# Nanobody variants against a plasmid stabilization protein from Nostocales

Target, plasmid stabilization protein: MNLGIDSSNQQLNKNKVVFLDKARIALDALQNDEQAKVMHVINCLEEFPNSSLVKINQLKSIPNYFIARSGIYRIIFEFKPEQITIVDIVNRNRLEMLYSSLA

Starting nanobody (VHH) binder, numbered sequentially along the chain: QVQLVESGGGVVQPGRSLRLSCAASGFTGAVLSMGWYRQAPGKQRELVASILLILGLINYADSVKGRFTISRDNSKNTMYLQMNSLKPEDTAVYYCAKYALEEDGIAEYWGQGTQVTVSS

Modelled complex:
Amino acid sequence: MNLGIDSSNQQLNKNKVVFLDKARIALDALQNDEQAKVMHVINCLEEFPNSSLVKINQLKSIPNYFIARSGIYRIIFEFKPEQITIVDIVNRNRLEMLYSSLA
Amino acid sequence: QVQLVESGGGVVQPGRSLRLSCAASGFTGAVLSMGWYRQAPGKQRELVASILLILGLINYADSVKGRFTISRDNSKNTMYLQMNSLKPEDTAVYYCAKYALEEDGIAEYWGQGTQVTVSS
């Protein structure tokens, strides 16, 4: 029945996910349980913007940049056709410590 | 209570400069980005210049590149827009905006606007 959606071909429009060095370092520094949760969200970005169930917000001030939430972590990424670039992974508390004084 | 207050607008001749200021107070969450927007009569509001703080990225509209400079003074919670070589087409109400992280999203906050008029 599902000739046009054979599982062997359904990946043709998945995003390639690449990490900038800063994001790779941040990911590797997480404890195993947290790393797994963050990677789950990042794996969902392969389907972005389609059928994602994770909370994602656009950064309106800069084209093509988005933030995904994983618990206390925020995953900052750039989206271009068929490519997701993970730019940074940041603890919300650290963001508040670094940037609340700029208000 | 969050407040953004613009100042520095006025009437100037073409080729002159103005410096806009945006003083902020009352923010409790992390500010992710900030910027200047403008709206001319009968036009849609447009981004002029912005800073994405967590990445240190600065963006300018093509129409102002090389003439306008966005900056900020951390000690005064103030953002600036230095506008050089002003042209009549820069005439607009200029707004500052800040985007702050919240539990389930990004909140945007706007100032009241300051009028910039460039005419002979």
């Amino acid at each position: 029945m599902n000739l046009g959606i054979d599982s062997s071909n359904q990946q043709l429009n998945k995003n390639k996910v690449v990490f900038l060095d800063k994001a790779r370092i941040a990911l590797d520094a997480l404890q195993n349980d947290e790393q797994a949760k963050v990677m789950h969200v990042i794996n969902c970005l392969e389907e972005f913007p389609n059928s994602s169930l994770v909370k994602i917000n656009q950064l309106k001030s800069i084209p093509n940049y988005f933030i995904a939430r994983s618990g206390i972590y925020r995953i900052i990424f750039e989206f271009k056709p068929e490519q997701i670039t993970i730019v940074d992974i940041v603890n919300r508390n650290r963001l508040e410590m670094l940037y609340s004084s700029l208000a | 209570q969050v407040q953004l207050v613009e100042s520095g607008g006025g009437v100037v001749q073409p080729g002159r400069s103005l410096r806009l200021s945006c003083a902020a107070s009352g923010f409790t969450g992390a500010v992710l980005s900030m910027g200047w927007y403008r709206q001319a009569p009968g036009k849609q509001r447009e981004l002029v210049a912005s800073i994405l703080l967590i990445l240190g990225l600065i963006n300018y509209a093509d129409s102002v590149k090389g003439r306008f400079t966005i900056s900020r003074d951390n000690s005064k919670n103030t953002m600036y827009l230095q506008m050089n070589s002003l042209k009549p087409e820069d005439t607009a109400v200029y707004y500052c905006a800040k985007y702050a992280l919240e539990e389930d999203g990004i909140a945007e906050y706007w100032g009241q606007g300051t009028q910039v008029t460039v005419s002979s």

All structures and binding outcomes described here were computed, and none was measured.

## CDR3 and the residues around target S61

The first variant combined V31F in CDR1 with E103W in CDR3, and predicted binding was essentially unchanged. W103 kept the backbone hydrogen bond to target R69, added one to target R74 and lay against target R92 and N93. However, binder positions 27 and 31 both lost contact with target A103. Gains and losses may have cancelled, and the starting design remained the reference.

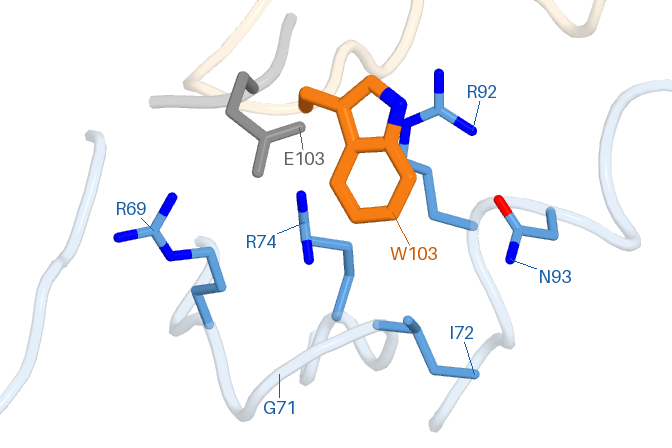
E103W near target R69, R74, R92 and N93, with the old side chain in gray, the new one in orange and target residues in blue. Only one of the repeated predictions is pictured each time, with dashes for its possible hydrogen bonds; the description keeps to bonds found in a majority of the models.

G56D with Y99E was predicted to strengthen binding, and this variant became the reference. The binder's tyrosine had simply rested against target K60 and S61. Glutamate, a good hydrogen-bond acceptor, bonded to the backbone of both and to the S61 side chain, and also reached target L59. This polar fit is a plausible source of the gain, although D56, which made no stable target contact, may have contributed indirectly.

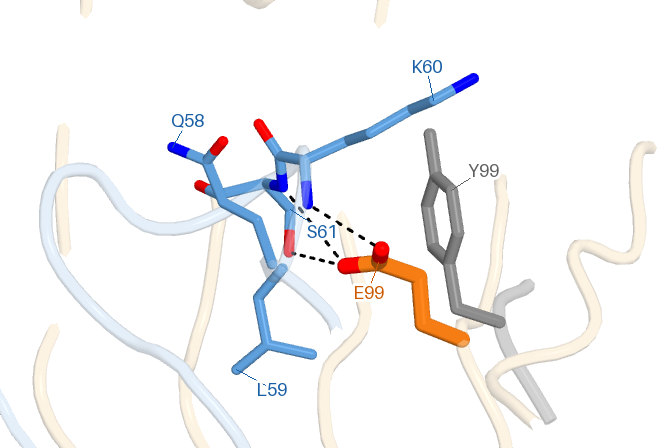
Y99E beside target Q58, L59, K60 and S61.

Predicted affinity fell with A30L and S50T, and neither was kept. Binder L30 met target L95 as alanine had, while T50 preserved the serine's packing and hydrogen bond to the backbone of target S61. These unchanged contacts did not explain the decline.

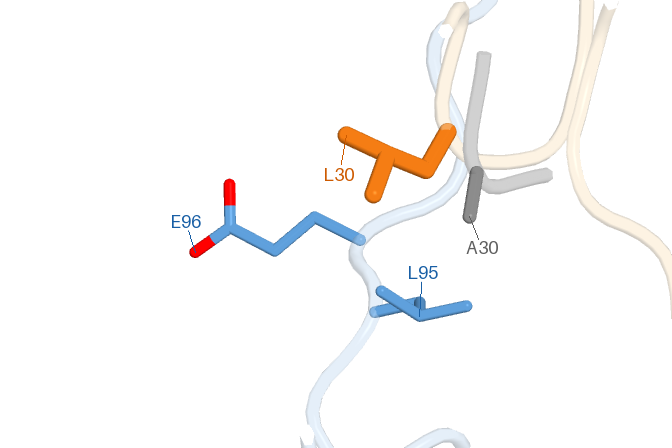
A30L beside target L95 and E96.

S33R with L52F was computed to be strongly unfavorable, and the nanobody could not be placed reliably on the target. In the reference, binder S33 hydrogen-bonded to target S61, and binder L52 sat against target I62 and Y65. Both replacements were larger, so crowding at either site could have disrupted the fit.

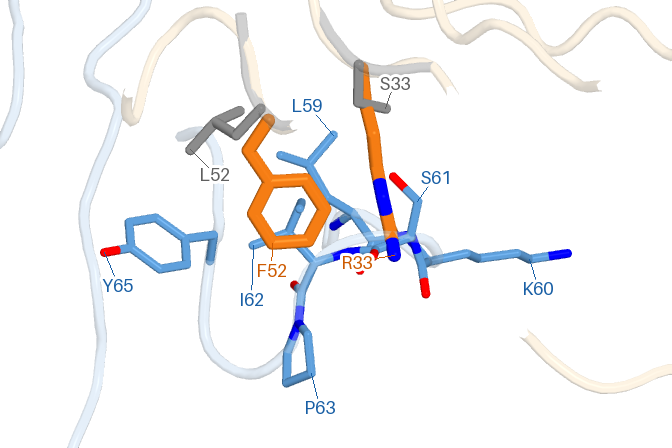
L52F and S33R laid onto the reference pose, near target L59, S61, I62 and Y65.

The tryptophan pair N59W and E99W left predicted affinity about level and was not adopted. W99 still touched target K60 and S61 but lacked the glutamate's hydrogen bonds. W59 added target I62 to the existing P63 contact, and binder Y37 gained a hydrogen bond to the target K60 backbone. These additions may have compensated for the missing glutamate.

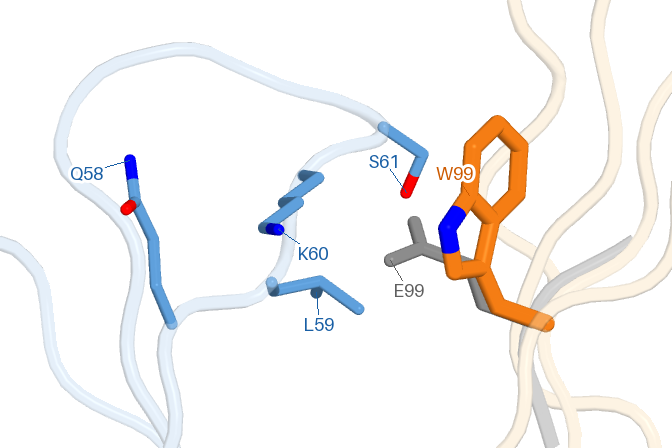
E99W next to target residues Q58 through S61.

## The loop bases and the CDR2 contact surface

With M34V and A107G, predicted binding was stronger, and both mutations passed into the new reference. Neither position held a stable target contact before or after. Elsewhere, binder A30 gained target E96, and binder I54 exchanged target D88 for the nonpolar V90. The smaller side chains may have let CDR1 or CDR3 settle differently, but their individual effects were not separated.

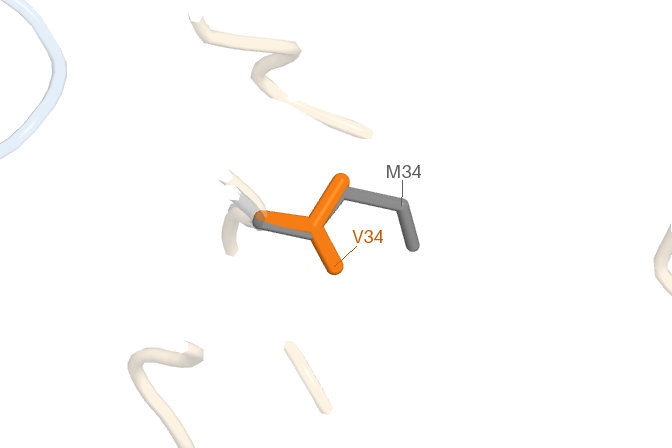
M34V, with no target residue close enough to be drawn.

L55V and E108D together were predicted to weaken binding. Binder V55 still met target V87, and D108 retained the salt bridge to target K60. Each side chain was one carbon shorter and might have engaged its partner less comfortably, but the contacts themselves showed no clear cause.

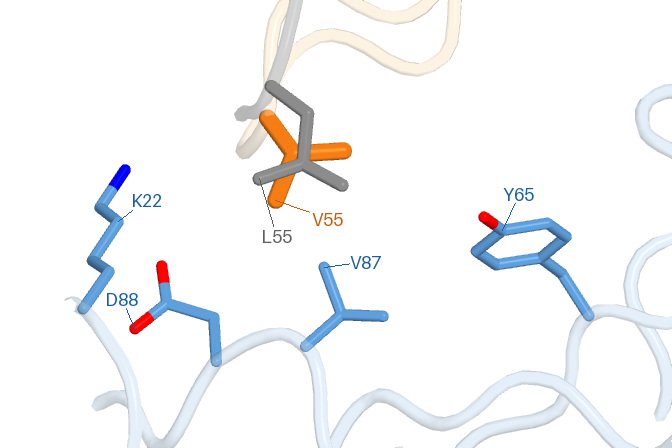
L55V among target K22, Y65, V87 and D88.

Introducing I54E and I106L lowered predicted affinity. Binder I54 had nestled against target I76, V90 and Y99, with a backbone hydrogen bond to target K22. Glutamate lost these interactions and lay close to the like charge of target D88, and the pose shifted. Because L106 kept the isoleucine's contacts with target N57 and L59, the acid in a largely hydrophobic site was the likelier cause.

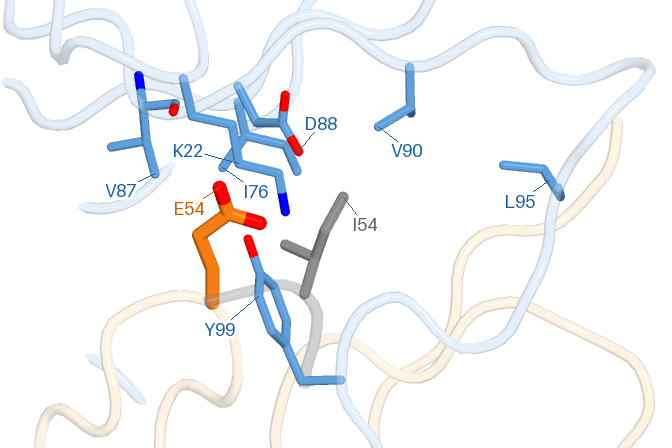
I54E among target K22, I76, D88, V90 and Y99.

For S50I with L57I, predicted binding was much weaker. Isoleucine at binder position 50 still touched target S61 but had no hydroxyl to bond with its backbone, and the hydrogen bond from binder S33 to that serine also disappeared. I57 lost the leucine's contact with target Y65. Damage to both the polar network and the adjacent packing probably contributed.

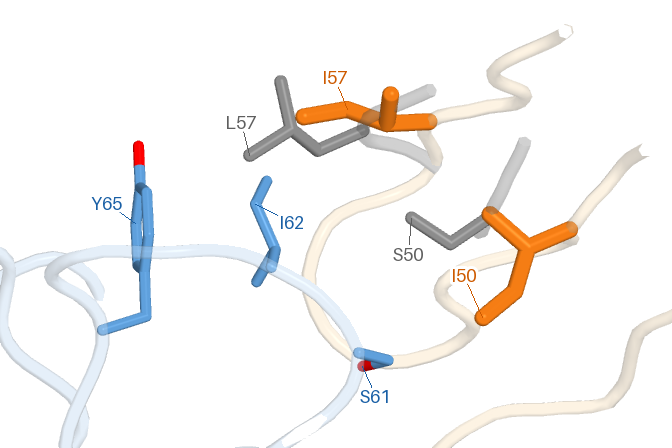
S50I and L57I with target S61, I62 and Y65.

## The target segment from N57 to S61

E99Y paired with G105Y was computed to be highly unfavorable. Restoring the binder's original tyrosine removed the glutamate's hydrogen bonds to target K60 and S61, while Y105, like the glycine before it, only grazed target N57. Binder E103 also lost its backbone bond to target R69, and binder I106 lost target L59, suggesting a wider disturbance of CDR3.

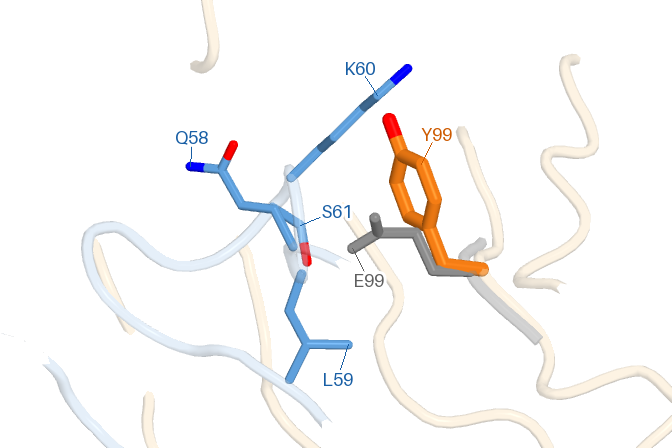
E99Y facing target Q58, L59, K60 and S61.

Predicted affinity fell sharply with L53V and I106N. Binder V53 maintained the contact with target Y99. Binder I106 had fitted against target N57 and L59, whereas asparagine only skimmed that strand, and binder I54 also parted from target V90. The loss of nonpolar packing at position 106 seemed the most direct explanation.

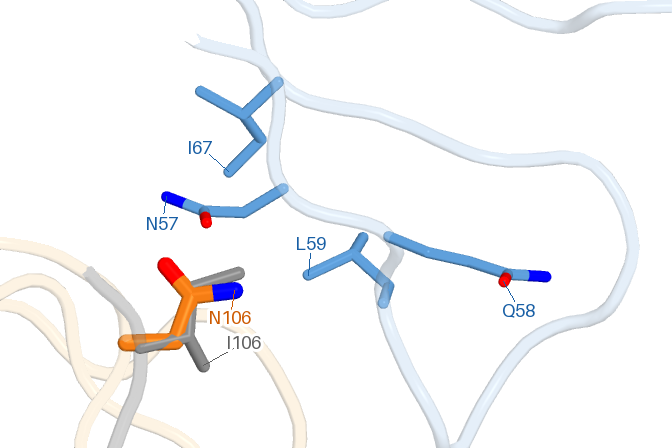
I106N near target N57, Q58, L59 and I67.

The variant carrying L32F and S33G showed far weaker predicted binding. F32 reached the same target residues as leucine, L59 and I67, but glycine could not supply the serine's hydrogen bond to target S61. Binder L47, I54 and I106 each lost a contact too. The missing hydroxyl, a more flexible backbone or the bulk of the ring could have been responsible.

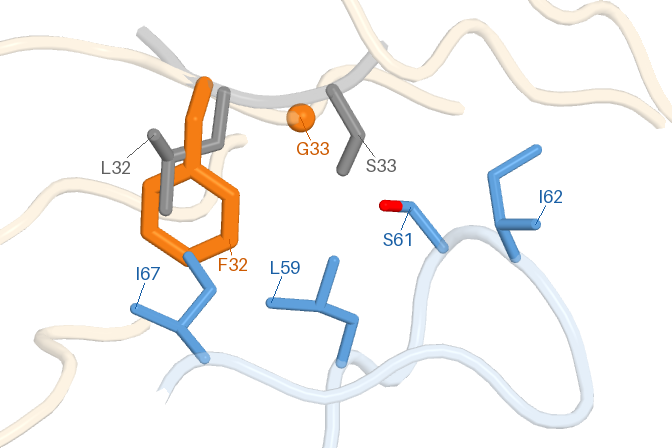
L32F and S33G with target L59, S61, I62 and I67.

S33R, this time with L57N, was predicted to weaken binding greatly, and no reliable binding orientation emerged. The mutations replaced the binder's serine partner for target S61 and a leucine that had rested on target Y65. As both variants containing R33 behaved this way, arginine was probably too large for the site, although it was never examined alone.

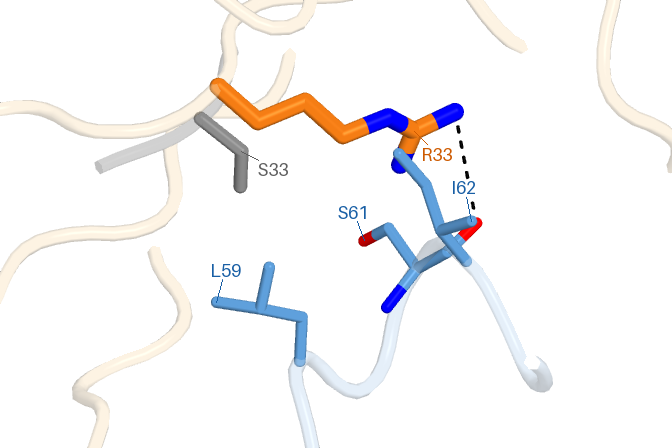
S33R near target L59, S61 and I62.

Combining L53M with E99Y reduced predicted affinity. Methionine preserved the leucine's contact with Y99 of the target. On the binder, tyrosine at position 99 again touched target K60 and S61 without hydrogen-bonding to them, and contacts with target L59, I67 and V90 were lost. The tyrosine was the more likely liability.

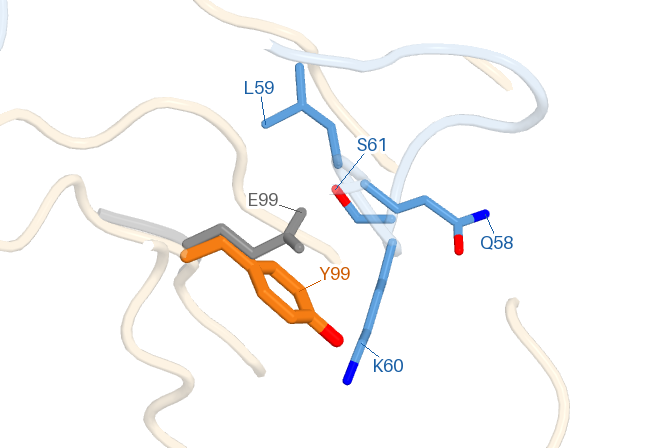
E99Y alongside target residues Q58 through S61.

The double reversion V34M and E99Y was computed to be unfavorable. Binder M34 only brushed target S61, and the tyrosine once more lacked the glutamate's hydrogen bonds. E99Y had now accompanied a decline with three different partners, supporting the inference that glutamate suited this target loop better than tyrosine.

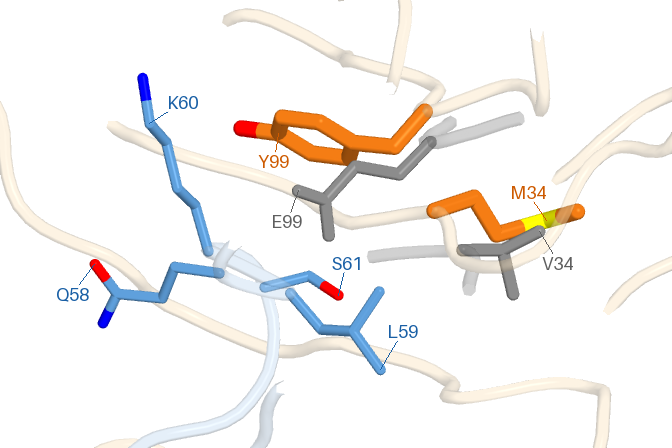
E99Y and V34M with target Q58, L59, K60 and S61.

## The target helix and strand faces

G29F with D104N made no appreciable difference to predicted binding, so the reference stood. Neutralizing binder D104 removed its salt bridge to target K55. Binder G29 had been only marginally in contact with target S100, whereas phenylalanine leaned on E96 in the target helix. Either the salt bridge contributed little or new packing offset its loss.

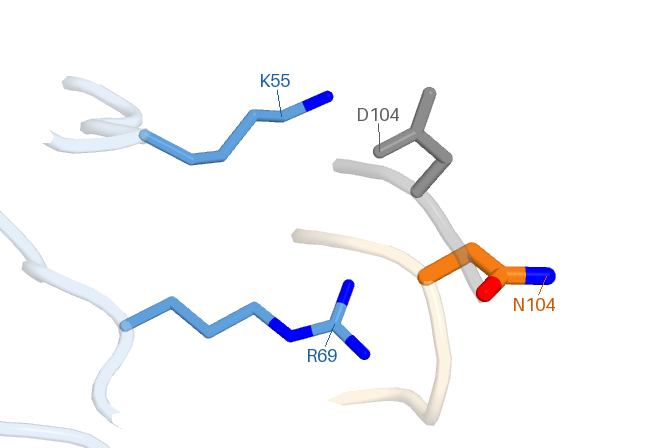
D104N near target K55 and R69.

A30V and I106N produced a large fall in predicted affinity. V30 kept the alanine's contacts with target L95 and E96. N106 traded packing against target N57 and L59 for a hydrogen bond to the target Q58 backbone, and binder D104 lost its salt bridge to target K55. Taken with the earlier I106N variant, this suggested that a polar group was a poor substitute for nonpolar bulk here.

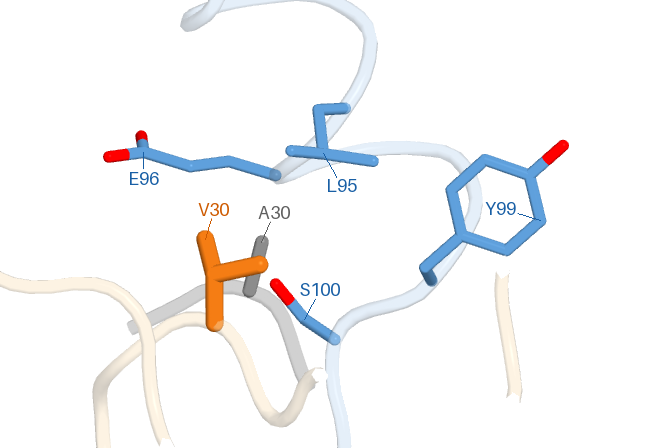
A30V beside target L95, E96, Y99 and S100.

With L52I and L55I in CDR2, predicted affinity rose, and the variant became the reference. I52 kept target I62 but released Y65, which I55 picked up alongside target V87. Binder N59 gained a hydrogen bond to the target S61 backbone and contact with I62, and binder Y37 reached target K60, although some packing elsewhere was lost. Moving the branch points without changing side-chain size may have seated CDR2 better; neither mutation could be credited alone.

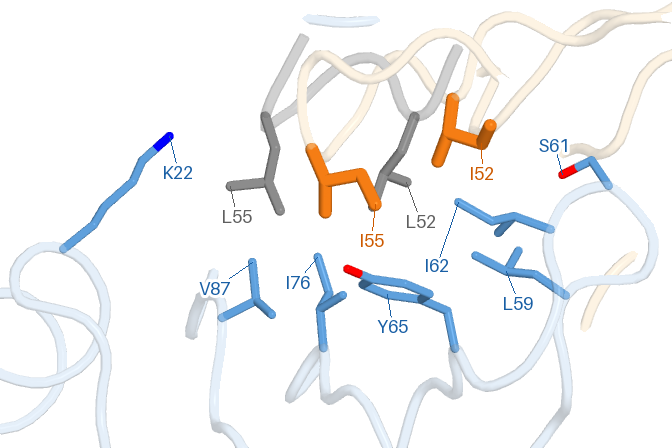
L52I and L55I among target S61, I62, Y65, I76 and V87.

I55T with E103D was predicted to weaken binding substantially, and both were discarded. T55 stayed on target V87 but lost Y65, and the backbone hydrogen bond between binder V31 and target Y99 disappeared. D103 retained its backbone bond to target R69 and added a salt bridge to target R92. The smaller, more polar residue at position 55 was a plausible cause, in keeping with the decline that accompanied valine there.

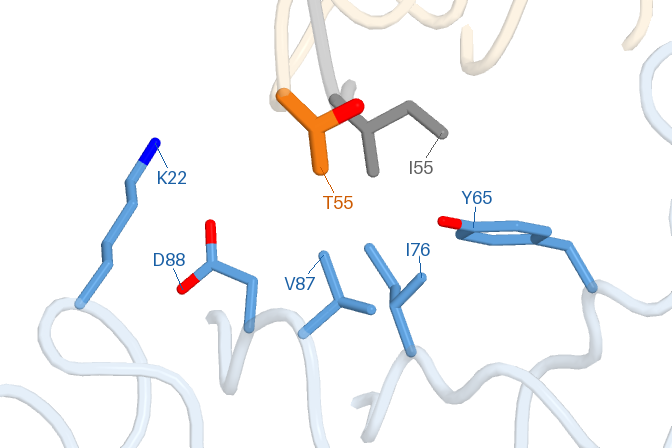
I55T among target K22, Y65, I76, V87 and D88.

## The interface as a whole

The best design carried M34V, L52I, L55I, G56D, Y99E and A107G, and its predicted binding was far stronger than that of the starting nanobody, with a confidently modelled interface.

Final sequence: QVQLVESGGGVVQPGRSLRLSCAASGFTGAVLSVGWYRQAPGKQRELVASIILIIDLINYADSVKGRFTISRDNSKNTMYLQMNSLKPEDTAVYYCAKEALEEDGIGEYWGQGTQVTVSS

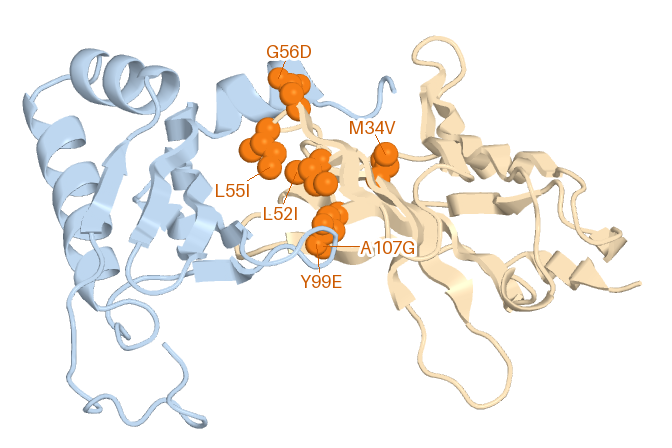
The final complex, with the target in pale blue, the binder in pale orange and side chains that differ from the start as orange spheres.

Because mutations came in pairs, preferences at single positions remain inferences. The predictions favored a close polar fit around target K60 and S61, provided by serines at binder positions 33 and 50, N59, glutamate at 99 and a salt bridge from E108. Tryptophans at binder positions 59 and 99 were tolerated together but brought no gain.

Around this center, the predictions favored medium-sized aliphatic side chains on the binder: I52 against target I62, L53 against target Y99, I54 against target I76 and Y99, I55 against target Y65 and V87, L32 against target L59, and I106 against target N57. Alanine at binder position 30 was not improved upon, and the V34 and G107 pair appeared to help indirectly.

The changes to avoid, by these predictions, were enlarging or removing the serine side chains at binder positions 33 and 50, restoring tyrosine at 99, placing an acid at 54 near target D88, shortening the side chain at 55 and putting asparagine at 106. An added hydrogen bond or salt bridge did not rescue predicted binding in the N106 and T55 variants, both of which had given up hydrophobic packing.